# Minibinder swaps against a Rhizobiaceae cupin protein

The target is the (S)-ureidoglycine aminohydrolase cupin domain-containing protein from Rhizobiaceae.

Target sequence: MSLLIKFDQSKLGTPVTRKCDPEKLVEGDPTYSTWAFEDARNGEVITGIWEATPGSNHSIKGEKFEFCHLLEGVIELTEQGQEPRIFRKGDSFMMKPGYVGIWKTIETVRKIYVIVG

Starting minibinder: NEDEDDWKEDFGSGSPKLTKLEILSFLKRAKRQGDKEMARLFLNLVRDIYKKVPTEKSKRKYEFAKKLFKKYFE

Co-folded model of the target and the binder:
Amino acid sequence: MSLLIKFDQSKLGTPVTRKCDPEKLVEGDPTYSTWAFEDARNGEVITGIWEATPGSNHSIKGEKFEFCHLLEGVIELTEQGQEPRIFRKGDSFMMKPGYVGIWKTIETVRKIYVIVG
Amino acid sequence: NEDEDDWKEDFGSGSPKLTKLEILSFLKRAKRQGDKEMARLFLNLVRDIYKKVPTEKSKRKYEFAKKLFKKYFE
């Protein structure tokens, strides 16, 4: 029982796959895939790998904090009231509590995520 | 009329549903911070979503957001 966990892409199983609900959809017809990894602190911290095909959705964090590291792809993030910013493979960023914006997947994106809250 | 999924957490930045839990979480945070302007902008977003996707569910979410805004800031 190891406490050291690798996010090993070569051993991913079947993801949970979902479509974007109309209320969250901004553009396109993206499909989302999630590989849930470890959680901690009784579910307060969740981690995994996530993938999205091209399309845009509303992103709302409320009380949640989310760290992202991009493994593949290209996205454009537009925080409410601000100019769009491009993120690519190898980039890392975080969306702090209170964040509202639009997540646009330009090229199929895959990320490691850590969500707290 | 009530959807249990409205009170479940979503995963990742690609969270596929707008939920009452998200609306509550956001407006409660805005109230705690005394940020009426941010709450107003968010309420306008929920309204715009309802106008674009005018379903019974989206209407109830907009009405829920309006009721919370009034309770917290009026």
């Amino acid at each position: 029982m190891s406490l050291l966990i690798k996010f090993d892409q070569s051993k991913l199983g079947t993801p949970v796959t979902r479509k974007c609900d109309p209320e969250k959809l901004v553009e396109g017809d993206p499909t989302y895939s999630t590989w849930a990894f470890e959680d901690a602190r009784n579910g307060e911290v969740i981690t995994g790998i996530w993938e999205a095909t091209p399309g845009s959705n509303h992103s709302i964090k409320g009380e949640k904090f989310e760290f992202c590291h991009l493994l593949e792809g290209v996205i454009e993030l537009t925080e409410q009231g601000q100019e769009p910013r491009i993120f690519r493979k190898g980039d890392s960023f975080m969306m702090k509590p209170g964040y509202v914006g639009i997540w646009k997947t330009i090229e199929t994106v895959r990320k490691i995520y850590v969500i707290v809250g | 009329n009530e959807d249990e999924d409205d009170w479940k957490e979503d995963f990742g930045s690609g969270s596929p549903k707008l939920t009452k839990l998200e609306i509550l979480s956001f407006l409660k945070r805005a109230k705690r911070q005394g940020d009426k302007e941010m709450a107003r902008l968010f309420l306008n977003l929920v309204r715009d979503i309802y106008k674009k996707v005018p379903t019974e569910k989206s209407k109830r979410k907009y009405e829920f957001a309006k009721k919370l805004f009034k309770k917290y800031f009026e």

All structures and binding outcomes here come from prediction, not measurement.

## G14Q

Binder G14 sits in a loop and only grazes target Y32, W50 and N57. Swapping it for glutamine is expected to enhance affinity, and this variant becomes the current lead. Q14 rests against target W50 and W103 and hydrogen-bonds to N57 and S59, probably filling a partly aromatic, partly polar space that glycine leaves empty.

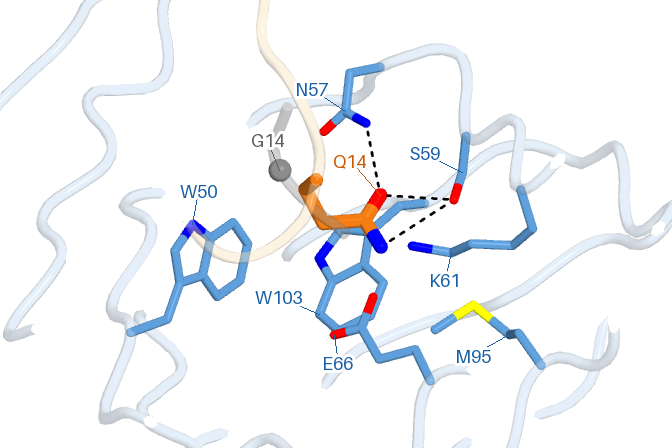
G14Q near target W50, N57, S59 and W103, with the old residue gray, the new one orange and target residues blue. Here and below, any dashes link polar atoms that lie close in one sampled model; some don't hold up in repeat predictions, and the text doesn't count them.

## Q14S

Serine replaces that glutamine, which touches both target tryptophans, N57 and S59. The modelled interaction gets much weaker. S14 merely brushes target K61, E66, K111 and I115, and seems too short to make glutamine's contacts.

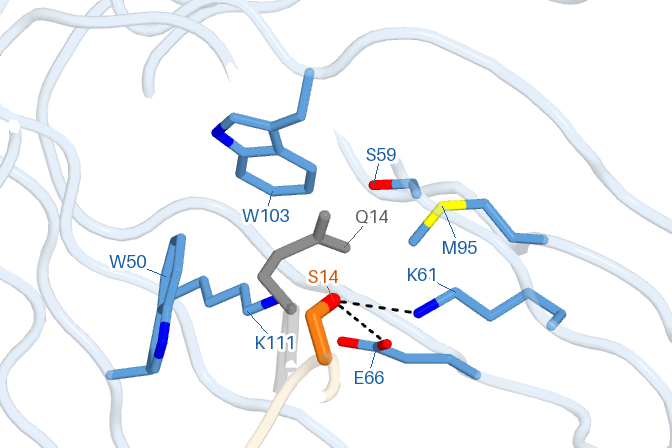
Q14S with target W50, S59, E66 and W103.

## S13N

Binder loop residue S13 hydrogen-bonds to target E66 and K111, lies against W50 and Y113, and bonds to W50 through its backbone. Asparagine is expected to reduce affinity sharply. N13 meets target I115 instead, and binder Q14, P16 and F26 lose contacts, suggesting that the larger side chain displaces the loop.

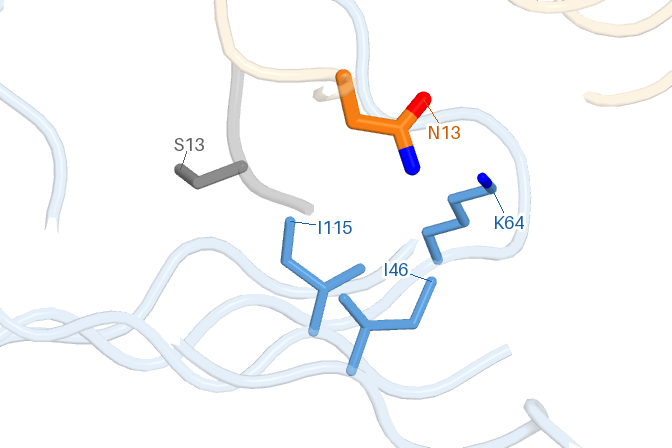
S13N, with the old binder laid onto the new pose, near target I46, K64 and I115.

## G12F

Binder G12, in the same loop, lightly touches target I46, Y113 and I115. Phenylalanine is expected to hurt badly. No reliable bound arrangement emerges, so contacts cannot explain the result; the loop may need glycine's small size or flexibility.

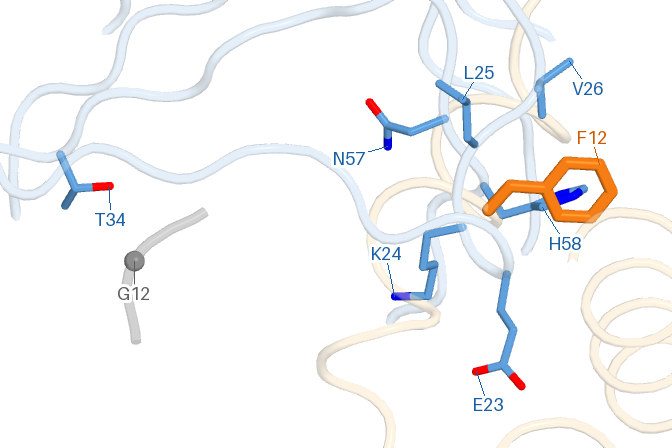
G12F laid onto the earlier design's pose, with target E23, K24, N57 and H58.

## E22D

On binder helix 2, E22 forms a salt bridge with target K24 and leans on I60. With aspartate, the modelled interaction becomes far weaker. D22 keeps I60 but loses the bridge; binder Q14 and P16 also shed contacts, while S25 gains some. Shorter reach toward K24 may be the cause, at least in this sequence background.

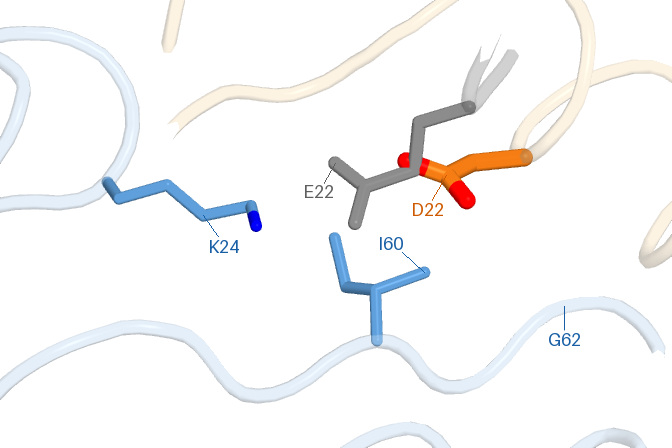
E22D beside target K24, I60 and G62.

## Q14Y

Tyrosine takes the place of binder Q14, the loop residue spanning target W50, W103, N57 and S59. This swap is expected to reduce affinity greatly. Y14 retains only W50, and neighboring S13 loses its hold on target W50 and E66. The ring is probably too bulky and rigid for this space.

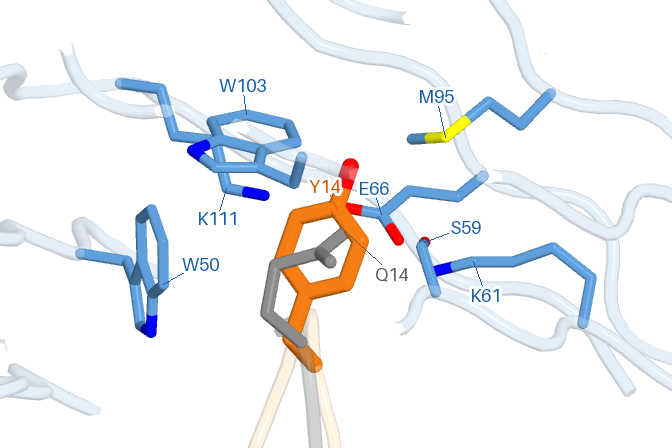
Q14Y among target W50, S59, E66 and W103.

## S25T, F26Y and L45E

On binder helix 2, S25 skims target G62 and E63, while F26 packs against I60, G62, G98 and V100. Binder L45, on helix 3, grazes target H58, I60 and V100. Together the swaps are expected to hurt severely. The variant has no dependable placement on the target, and no single swap can be blamed.

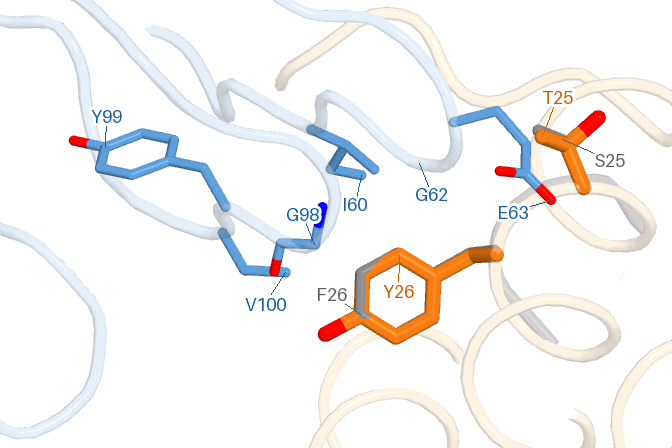
F26Y and S25T laid onto the earlier design's pose, near target I60, G62, E63 and G98.

## P16Q

Binder loop residue P16 lies against target R18 and Y32 and shares a backbone hydrogen bond with D21. Glutamine makes the modelled interaction weaker. Those contacts give way to a backbone bond to target K24, with gains and losses elsewhere. A polar side chain may suit the R18 and Y32 surface poorly.

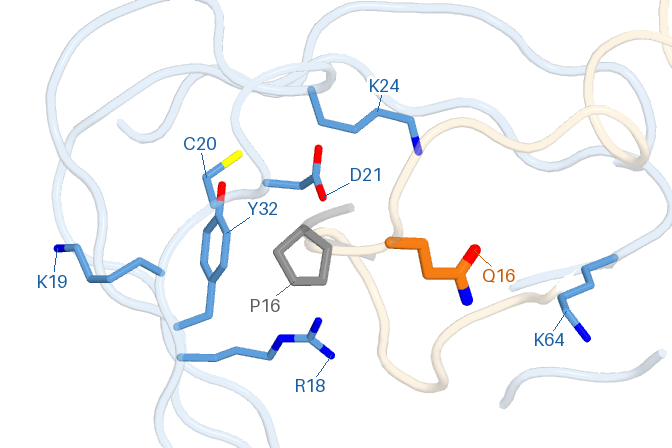
P16Q with target R18, D21, K24 and Y32.

## P16L

Leucine now replaces the same proline, the partner of target R18, Y32 and D21. Predicted affinity is essentially unchanged, and the current lead keeps P16. L16 preserves these contacts and adds target C20, so nonpolar packing appears to matter more than the proline ring itself.

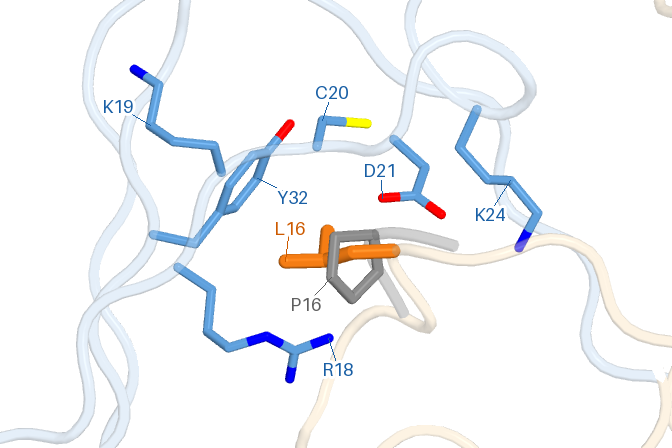
P16L with target R18, C20, D21 and Y32.

## E22W

Binder E22, which pairs with target K24 and touches I60, becomes tryptophan. A large reduction in affinity is expected. The binder cannot be placed with confidence; possibly the big ring does not fit between helix 2 and the target.

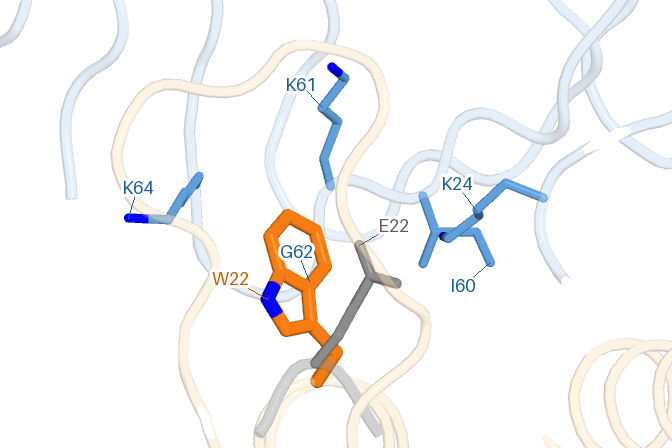
E22W near target K24, I60 and K64.

## S13D

Aspartate replaces binder S13, which contacts target W50, E66, K111 and Y113. The modelled interaction weakens drastically. D13 only skims target R18, T34 and W50, and binder residues 14 to 16 lose contacts. Repulsion from target E66 may contribute, but neutral asparagine also fares badly, which points to size.

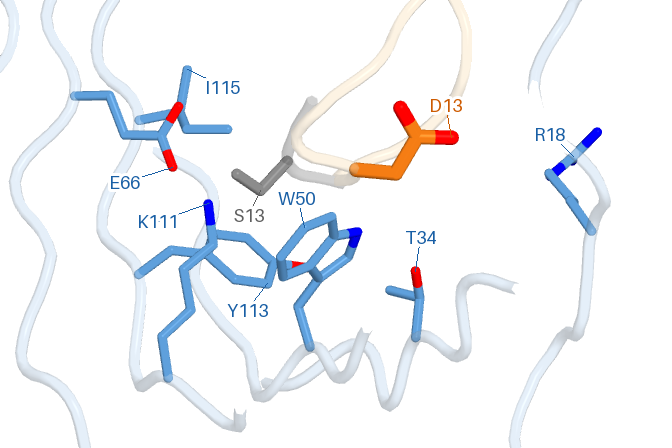
S13D among target R18, W50, E66 and K111.

## L41H

Binder L41, on helix 3, makes glancing contact with target Q80. Histidine is expected neither to help nor to hurt, and L41 stays. H41 is just as loosely engaged with Q80, suggesting that this side chain contributes little.

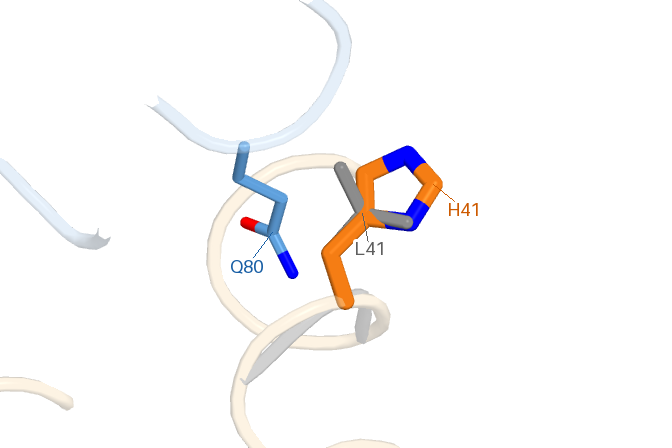
L41H beside target Q80.

## F26Q

Binder F26 reaches from helix 2 to target I60, G62, G98 and V100. Glutamine is expected to enhance affinity, and it joins G14Q in the current lead. Q26 keeps that packing and adds hydrogen bonds to the backbones of G62 and G98. Its amide likely satisfies polar groups in these target loops that a phenyl ring can only cover.

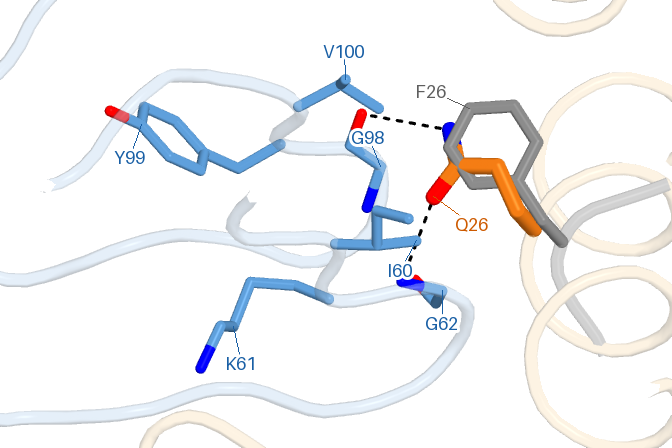
F26Q with target I60, G62, G98 and V100.

## E37K

Binder E37, on helix 3, has no lasting contact with the target. Reversing its charge leaves the modelled interaction about the same, and the swap is not kept. K37 finds no steady partner either, which probably explains the indifference.

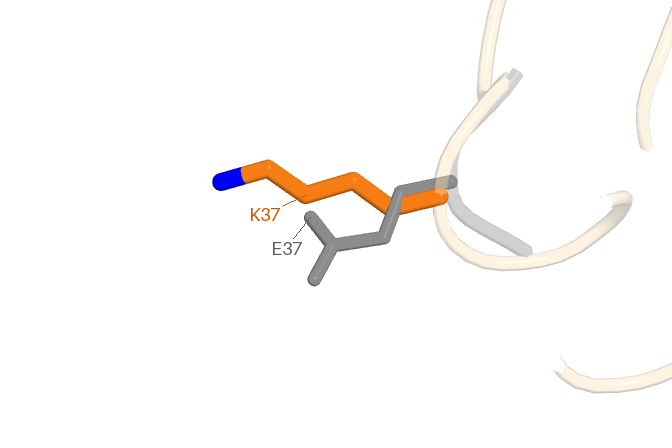
E37K, with no target residue close enough to draw.

## E9Q, E22L and L45H

Binder loop residue E9 forms a salt bridge with target K64, and binder E22 bridges to K24 and touches I60. Binder L45 brushes target H58, Q80 and V100. The combination is expected to reduce affinity steeply. No trustworthy complex results; removing both charges is a plausible cause, but the swaps cannot be separated.

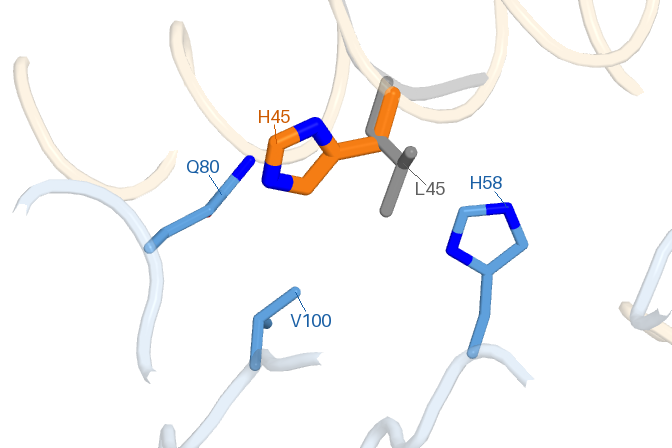
L45H laid onto the earlier design's pose, near target H58, Q80 and V100.

## F11P, E22D and R29Y

Binder loop residue F11 rests on target I46. On helix 2, E22 engages target K24 and I60, while R29 lies along target G62, E63 and P97 and forms a salt bridge with E63. With these swaps the modelled interaction gets stronger, and all three enter the current lead.

P11 packs against target V16, and D22 only grazes K24 and I60. Y29 gives up arginine's salt bridge but keeps its packing and adds target G98, while binder K28 now meets E63. Binder S13 loses its backbone bond to target W50, and Q14 its bond to N57. Proline may stiffen the loop and tyrosine may cover the target loops better, but neither is tested alone. The contacts do not settle why E22D, so costly by itself earlier, is tolerated here.

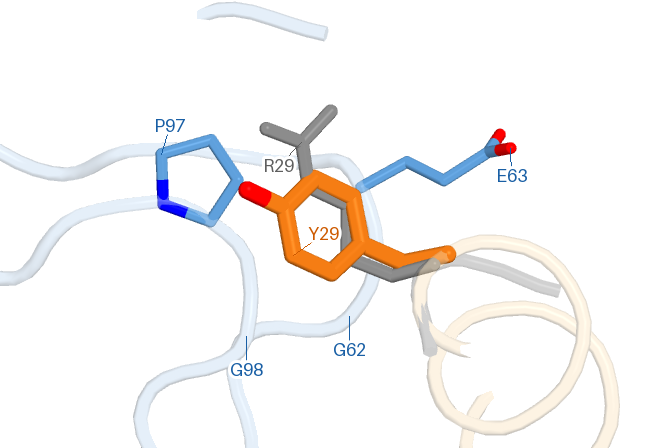
R29Y against target G62, E63, P97 and G98.

## What the predictions favor

The best design carries F11P, G14Q, E22D, F26Q and R29Y. Its interface is confidently predicted, and its modelled interaction is much stronger than that of the starting design.

Final sequence: NEDEDDWKEDPGSQSPKLTKLDILSQLKYAKRQGDKEMARLFLNLVRDIYKKVPTEKSKRKYEFAKKLFKKYFE

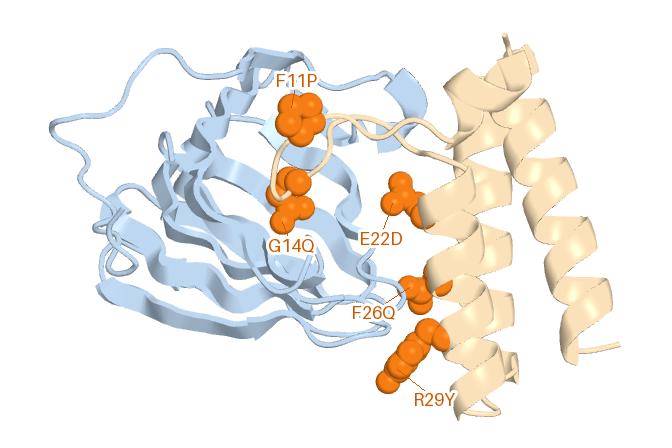
The final complex, with the target pale blue, the binder pale orange and the changed side chains as orange spheres.

The predictions favor a closely fitted binder loop: glycine at 12, serine at 13 to bond with target E66 and K111, and glutamine at 14 to pack on W50 and W103 while bonding to S59. Binder position 16 does best with a nonpolar residue, proline or leucine, against target R18 and Y32. Binder E9 and D10 supply salt bridges to target K64 and R18, though neither is tested alone.

On helix 2, glutamine is favored at 26, where it both packs and bonds to the target backbone at G62 and G98. Binder Y29, P11 and D22 are supported only as a group. The swaps at peripheral binder positions 37 and 41 make little difference.

The predictions argue against bulk at 12, asparagine or aspartate at 13, serine or tyrosine at 14, glutamine at 16, and lone swaps of E22 to aspartate or tryptophan.